Designing an antibody Fv against a bacterial CENP-V/GFA domain-containing protein

Target sequence: MALLTHRGSCHCGAVRFEVDADLEAGTLRCNCSICRKTRAWLALVPADRFRLLAGEEMLADYRFGPGRIRHRFCRSCGVRPFGMSTDGRSVAVQITCLDDLSPEQLAALPIVYVDGANDRFDRPPALTSWL

Starting Fv, numbered sequentially along each chain: VH: EVQLVQSGAEVKKPGASVKVSCKASGYKFTDGNIYWVRQAPGQGLEWIGEINPETDYTNFNEKFKSRATLTVDTSTSTAYLELSSLRSEDTAVYYCARNYKEHYWGQGTLVTVSS VL: DIQMTQSPSSLSASVGDRVTITCKASQNVFGFLAWFQQKPGKAPKGLIYSATLLQSGVPSRFSGSGSGTDFTLTISSLQPEDFATYYCQQLFGYPFTFGQGTKVEIK

Backbone model:
Amino acid sequence: MALLTHRGSCHCGAVRFEVDADLEAGTLRCNCSICRKTRAWLALVPADRFRLLAGEEMLADYRFGPGRIRHRFCRSCGVRPFGMSTDGRSVAVQITCLDDLSPEQLAALPIVYVDGANDRFDRPPALTSWL
Amino acid sequence: EVQLVQSGAEVKKPGASVKVSCKASGYKFTDGNIYWVRQAPGQGLEWIGEINPETDYTNFNEKFKSRATLTVDTSTSTAYLELSSLRSEDTAVYYCARNYKEHYWGQGTLVTVSS
Amino acid sequence: DIQMTQSPSSLSASVGDRVTITCKASQNVFGFLAWFQQKPGKAPKGLIYSATLLQSGVPSRFSGSGSGTDFTLTISSLQPEDFATYYCQQLFGYPFTFGQGTKVEIK
Repeated sequence: MALLTHRGSCHCGAVRFEVDADLEAGTLRCNCSICRKTRAWLALVPADRFRLLAGEEMLADYRFGPGRIRHRFCRSCGVRPFGMSTDGRSVAVQITCLDDLSPEQLAALPIVYVDGANDRFDRPPALTSWL
Repeated sequence: EVQLVQSGAEVKKPGASVKVSCKASGYKFTDGNIYWVRQAPGQGLEWIGEINPETDYTNFNEKFKSRATLTVDTSTSTAYLELSSLRSEDTAVYYCARNYKEHYWGQGTLVTVSS
Repeated sequence: DIQMTQSPSSLSASVGDRVTITCKASQNVFGFLAWFQQKPGKAPKGLIYSATLLQSGVPSRFSGSGSGTDFTLTISSLQPEDFATYYCQQLFGYPFTFGQGTKVEIK
């Protein structure tokens, strides 16, 4: 168990960030409406473990429904490298936006599946093969 | 400097409702959710639900969802818990708490339900 | 619901002792864990948030560690004012459940 600093970016490079995460302790996939469209694969961390390094001016917000998450995406390339909870507690970082992981490392990461479509973070959804 | 001050103790009969207030000060009220926890005498802590003061969105422990109402009044920086259809097992100290990063708690409100 | 199990349920220790309390989640809660201290007749007081971060005004003898399912609160040198019940709480999945508590008694 170890927090390691990972660097990440959007596709065009305008948005850059760091996150301290223990990826071996788990990563998250969710079946909720936004996650299915973004193909979200997330490192979910407390907000104090995340640092935006560049590109604040390039970020736009998307919020919907109850507005619990600010989905932050790059205005230039359209990639959503992370989302931030509006209550200030958490950041969800797109794993595939981390620049320091090889395909072999990505393939080895443990995945926790949650039924976000029903607001059930304590159980996986019935179908996970498409997540 | 962050303070949550709750309304005073209540004595209620079974079937009644109670409304507990929680007035916040020392921070921007819309920063962080207000959540409610109860503690029956001699027992542990039980999370009831939370409200986002900016959006009014709520999340509840299913145990309480049909009887609990959470509201906020941003003009007075006050959150409210209303619990209806009270039973004797609802006798507890009810706490509000703020969670933004650090956790701050109100002093608690004893609600006694007895015939 | 995510169940939080604390160990031990109670302990007695002398001033100056190192005290370790554990909290185990029934599923991954990542780093979304807090520790609280509660003295008799008082509201809980925040000690640790985000599993490892010390809350303002809390003495540095308190520390938190862990991620995922296994978490630890450590008091490096127990003081007389540390007599209390300690609770963990996960803040990952609704409802945000607490552990059953650990009562620390000073010998």

All structures and effects here come from comparing computed predictions, and none is measured.

1. Problem: What happens with proline in place of heavy Asn59, glutamine in place of heavy Asn99 and leucine in place of light Phe30? Solution: Computed binding drops sharply, with no reliable pose. In the parent, these residues respectively hydrogen-bond to target Arg68, touch target Arg89 and lie against target Gly26, Thr27, Leu28 and Val112. Any of the mutations could be responsible.

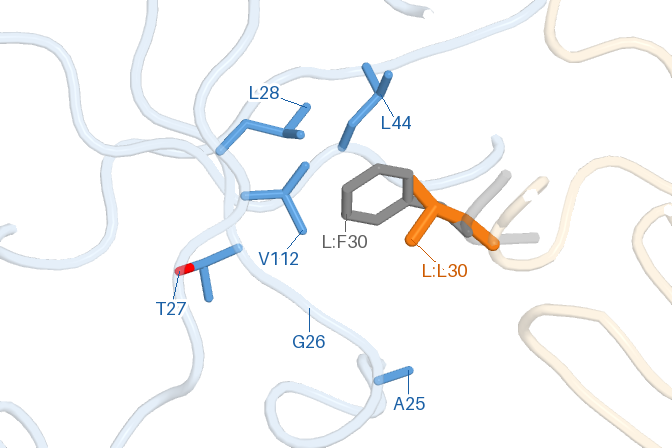
Leucine in place of light Phe30 near target Leu28 and Val112, with the old side chain gray, the new one orange and target residues blue. Dashes in these pictures mark polar contacts in a single prediction; some don't hold up in repeat predictions, and the text doesn't count them.

2. Problem: What about glutamine alone in place of light Phe30, in CDR-L1? Solution: The variant ranks far lower, and its placement is uncertain. A polar amide probably cannot replace the ring on the greasy patch around target Leu28 and Val112.

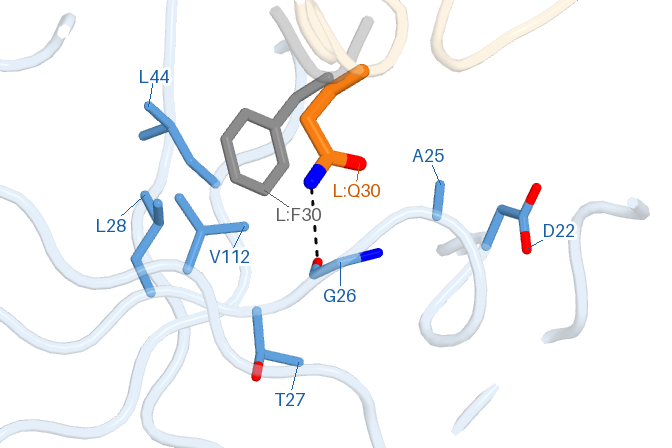
Glutamine in place of light Phe30, with target Gly26, Thr27, Leu28 and Val112.

3. Problem: How does the Fv fare with proline in place of heavy Asn99, tryptophan in place of light Phe32 and alanine in place of light Gly93? Solution: It is a much poorer predicted binder, with no dependable pose. Light Phe32 nestles against target Leu44, Val45, Pro46 and Ser90, where tryptophan may be too bulky. Proline could also distort CDR-H3, so the cause stays open.

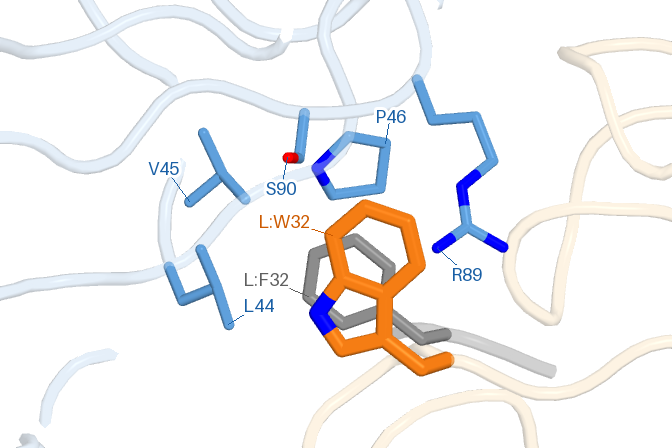
Tryptophan in place of light Phe32, with target Leu44, Val45, Pro46 and Ser90.

4. Problem: What follows from phenylalanine in place of light Asn28, tyrosine in place of light Phe32 and phenylalanine in place of light Tyr94? Solution: The predicted effect is strongly negative, and docking is uncertain. Phenylalanine lacks the amide of light Asn28, which hydrogen-bonds to the backbone of target Ala25, while light Tyr32 brings a hydroxyl to a largely nonpolar site. Either might matter.

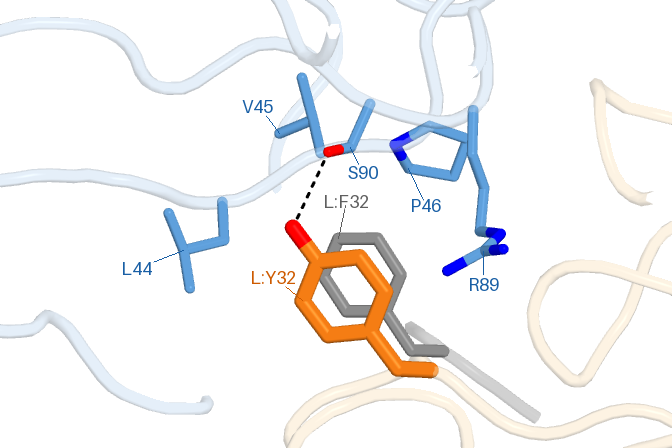
Tyrosine in place of light Phe32, with target Leu44, Val45, Pro46 and Ser90.

5. Problem: What do serine in place of light Ala51, arginine in place of light Leu53 and leucine in place of light Gly93 do? Solution: Computed binding goes up, and this becomes the parent. In CDR-L2, Ser51 hydrogen-bonds to target Arg49, which alanine only grazed, and Arg53 turns a simple contact with target Asp48 into a salt bridge. In CDR-L3, Leu93 reaches target Phe121 and Asp122, where glycine had no steady partner. Elsewhere, light Tyr94 gains a hydrogen bond to target Arg89, while light Gln27 loses one to the backbone of target Phe121. All three mutations add contacts, so none can take sole credit.

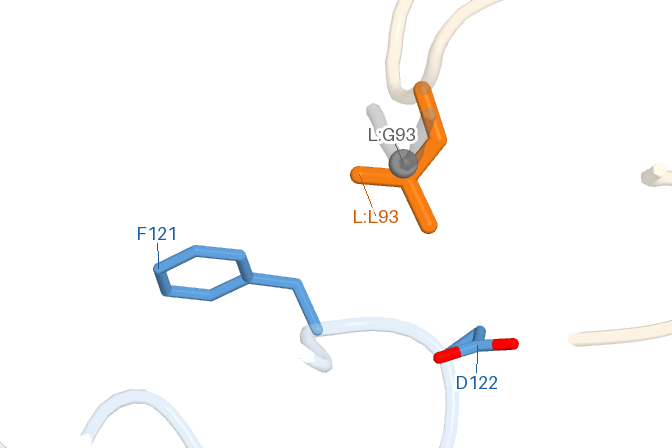
Leucine in place of light Gly93, with target Phe121 and Asp122.

6. Problem: What comes of arginine in place of both heavy Asn52 and heavy Tyr57, with histidine in place of light Arg53? Solution: This ranks far below the parent and yields no trustworthy pose. Heavy Tyr57 touches and hydrogen-bonds to target Arg68, which might repel another arginine. Mostly neutral histidine is also unlikely to keep the salt bridge to target Asp48.

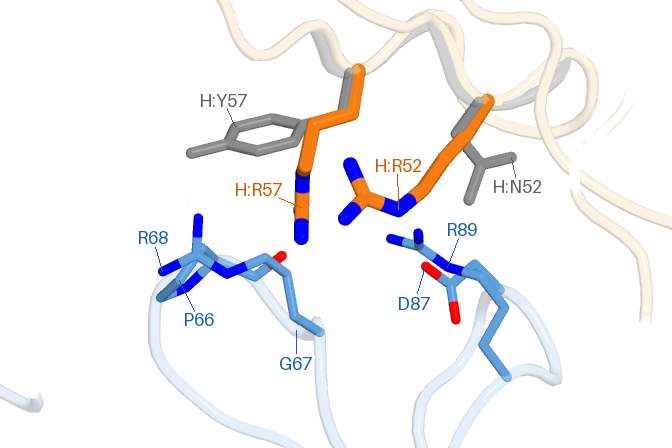
Arginines in place of heavy Asn52 and Tyr57, overlaid on the parent's pose near target Arg68 and Asp87.

7. Problem: What is the effect of lysine in place of light Arg53? Solution: It is expected to hurt badly, and the pose becomes uncertain. Lysine keeps the charge but lacks arginine's forked tip, which may suit target Asp48. Yet the starting design docks with leucine here, so the contacts do not explain so large a drop.

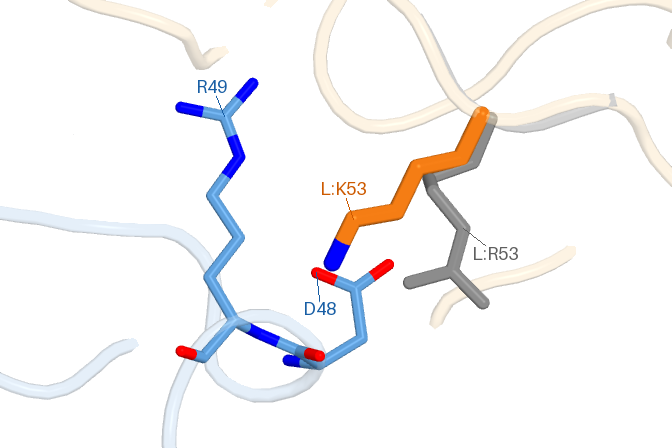
Lysine in place of light Arg53, overlaid on the parent's pose near target Asp48 and Arg49.

8. Problem: How does tyrosine in place of light Ser50, in CDR-L2, compare? Solution: It gives a poorer predicted binder. Tyrosine keeps the contact with target Pro46 and the backbone hydrogen bond with target Arg49, but touches target Asp48 without hydrogen-bonding to it. Light Tyr94 also loses its bond to target Arg89. Serine's short reach seems to position a hydroxyl better.

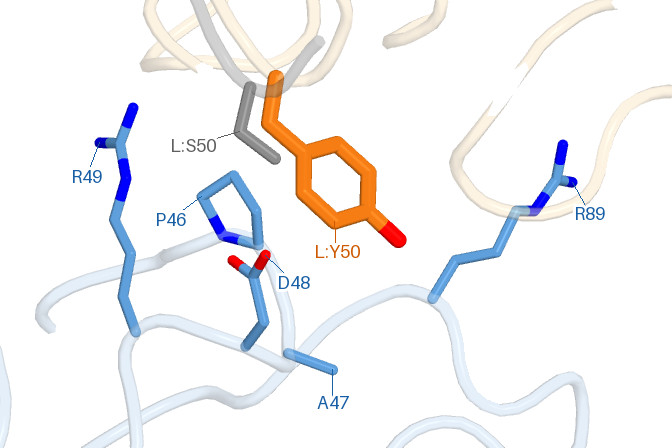
Tyrosine in place of light Ser50, with target Pro46, Asp48 and Arg49.

9. Problem: What does proline in place of light Gly31, in CDR-L1, do? Solution: Computed binding goes down steeply. Proline rests on target Pro46, which glycine only brushes, but light Ser50, Ser51 and Ser67 lose their hydrogen bonds to target Asp48, Arg49 and Asp22, respectively. The rigid ring probably displaces these neighbors.

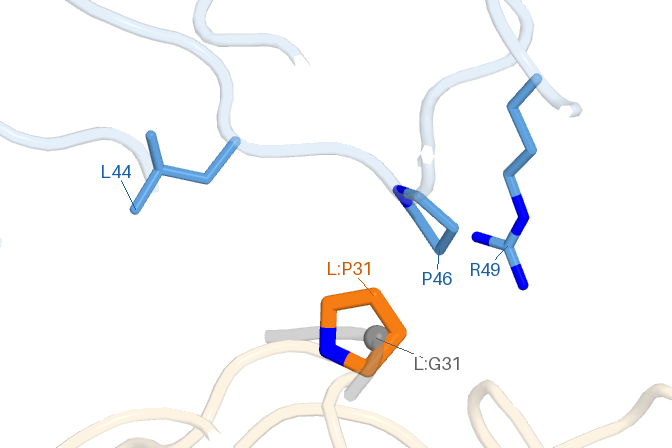
Proline in place of light Gly31, with target Leu44, Pro46 and Arg49.

10. Problem: What happens with lysine in place of both light Gly31 and light Arg53, and alanine in place of light Ser51? Solution: The ranking falls a long way, with no credible pose. Alanine lacks the hydroxyl that bonds to target Arg49, and light Lys31 brings bulk and like charge near that arginine. Light Lys53, already costly alone, could suffice to explain the result.

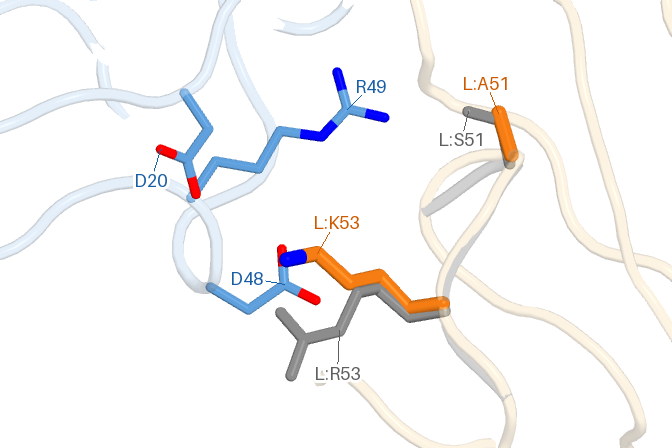
Lysine in place of light Arg53 and alanine in place of light Ser51, overlaid on the parent's pose near target Asp48 and Arg49.

11. Problem: What about phenylalanine in place of heavy Tyr57, alanine in place of light Gly31 and histidine in place of light Phe32? Solution: Together they are expected to hurt greatly, and no clear pose emerges. Phenylalanine has no hydroxyl for target Arg68, alanine may crowd target Pro46, and histidine puts a polar ring against target Leu44 and Val45. Their effects cannot be separated.

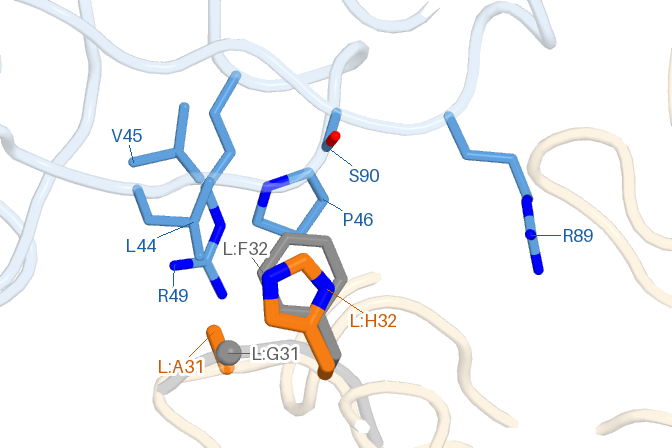
Histidine in place of light Phe32 and alanine in place of light Gly31, overlaid on the parent's pose near target Leu44, Val45 and Pro46.

12. Problem: What follows from aspartate in place of heavy Tyr57, in CDR-H2? Solution: The predicted effect is positive, making this the new parent. Tyrosine's ring contact and hydrogen bond with target Arg68 give way to a salt bridge. Since this is the only mutation, opposite charge appears more valuable here than aromatic surface.

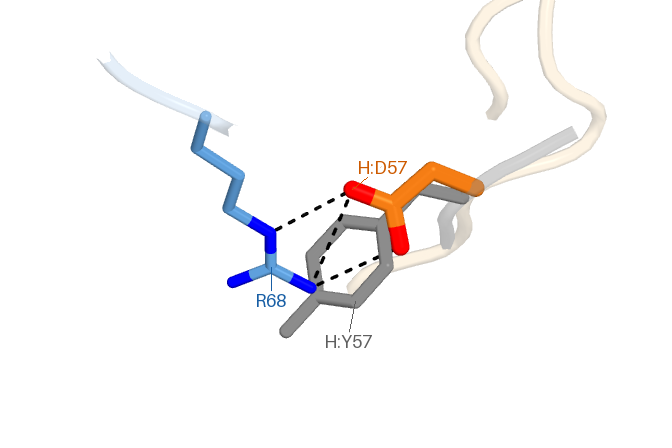
Aspartate in place of heavy Tyr57, with target Arg68.

13. Problem: How do methionine in place of both light Phe32 and light Phe92, and serine in place of light framework Tyr49, fare? Solution: The variant is a far poorer predicted binder. Its pose shifts, and light Met32 keeps target Leu44 but trades Val45, Pro46 and Ser90 for Leu28 and Phe121. Light Met92 only skims target Leu44, on which phenylalanine rested, and light Ser49 leaves target Asp48 to hydrogen-bond with target Arg120. Light Phe30 also slips off target Leu28. The three rings may jointly help hold the Fv in position.

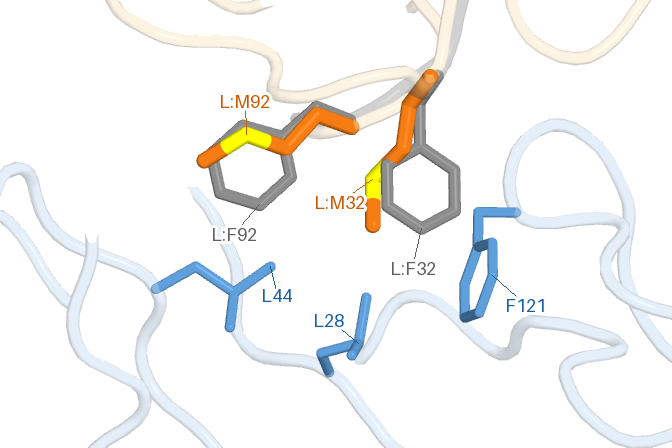
Methionines in place of light Phe32 and Phe92, with the parent overlaid on the new pose near target Leu28, Leu44 and Phe121.

14. Problem: What do isoleucine in place of heavy Asn33, aspartate in place of heavy Thr55 and glutamate in place of heavy Asn99 do? Solution: The design ranks higher and takes over as parent. Glu99, in CDR-H3, forms a salt bridge with target Arg89, which asparagine now only grazes. Heavy Ile33 just brushes target Asp87 and Arg89, and heavy position 55 still has no steady partner. Light Gln27 regains its bond to the backbone of target Phe121. The salt bridge is the likeliest cause, though it is not tested alone.

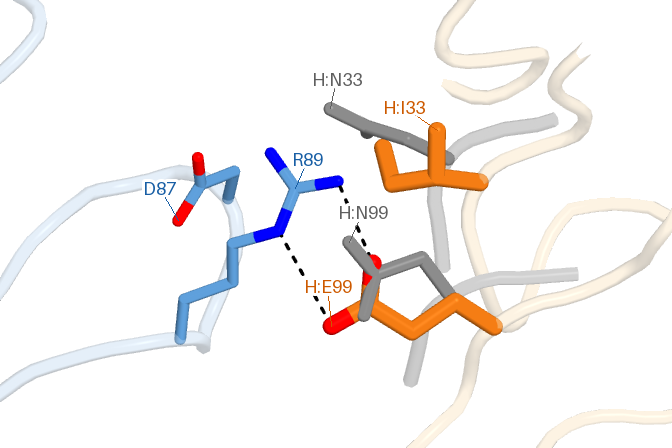
Isoleucine in place of heavy Asn33 and glutamate in place of heavy Asn99, with target Asp87 and Arg89.

15. Problem: What is the effect of isoleucine in place of heavy Asn52, in CDR-H2? Solution: Computed binding is about the same, so the parent stays. Isoleucine makes fuller contact with target Asp87, but a hydrocarbon probably gains little against a carboxylate.

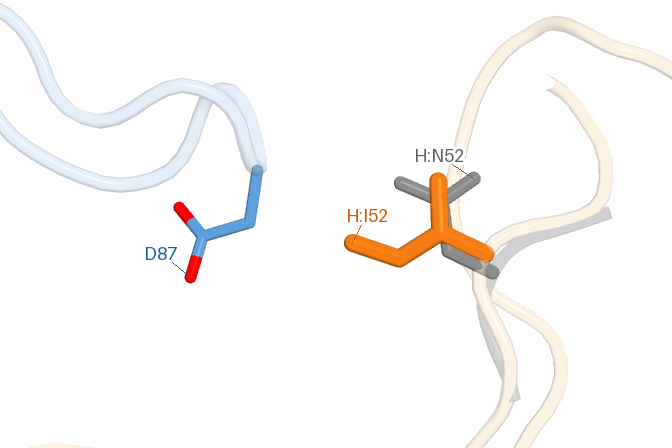
Isoleucine in place of heavy Asn52, with target Asp87.

16. Problem: What comes of aspartate in place of light Asn28, isoleucine in place of light Phe92 and tyrosine in place of light Leu93? Solution: The combination ranks much lower. Light Ile92 and Tyr93 keep their respective contacts with target Leu44 and Phe121. Light Asp28, however, loses the hydrogen bond to the backbone of target Ala25 and scarcely reaches target Val112. Its lack of a side-chain donor is a plausible but unproven cause.

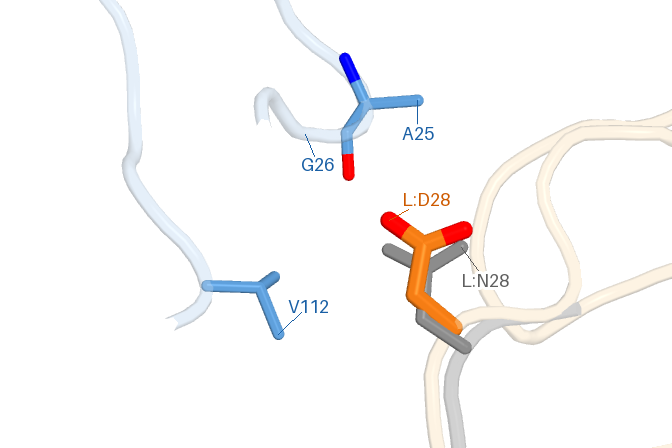
Aspartate in place of light Asn28, with target Ala25, Gly26 and Val112.

The best design is that of round 14, which ranks far above the start and has a confidently predicted interface. It carries heavy Ile33, Asp55, Asp57 and Glu99, and light Ser51, Arg53 and Leu93.

Final sequence: VH: EVQLVQSGAEVKKPGASVKVSCKASGYKFTDGIIYWVRQAPGQGLEWIGEINPEDDDTNFNEKFKSRATLTVDTSTSTAYLELSSLRSEDTAVYYCAREYKEHYWGQGTLVTVSS VL: DIQMTQSPSSLSASVGDRVTITCKASQNVFGFLAWFQQKPGKAPKGLIYSSTRLQSGVPSRFSGSGSGTDFTLTISSLQPEDFATYYCQQLFLYPFTFGQGTKVEIK

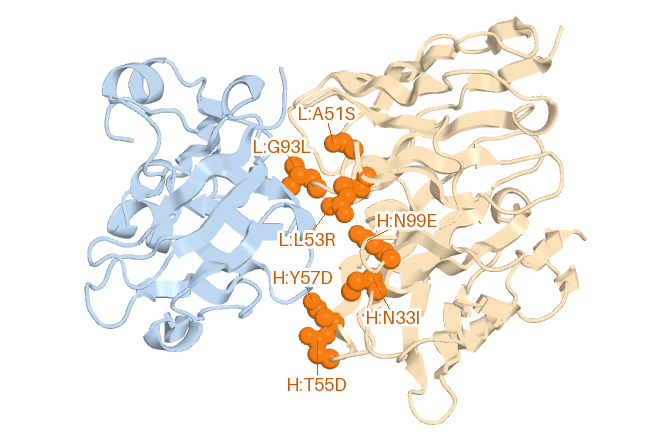
The final complex, with the target pale blue, the Fv pale orange and side chains that differ from the start as orange spheres.

The predictions favor a hydrophobic light-chain center, with phenylalanines at 30, 32 and 92 covering target Leu28, Leu44, Val45, Pro46 and Val112, and light Leu93 on target Phe121. Around it they favor matched charges: heavy Asp57 for target Arg68, heavy Glu50 and Glu99 for target Arg89, and light Arg53 for target Asp48. Small polar side chains complete the fit, with light Ser50 and Ser51 at target Asp48 and Arg49, and light Asn28 at the backbone of target Ala25.

On the light chain, single mutations argue against glutamine at 30, proline at 31, tyrosine at 50 and lysine at 53. Combined mutations suggest, less firmly, that the predictions also disfavor replacing light Asn28, Phe32 or Phe92, or placing positive charge beside target Arg68.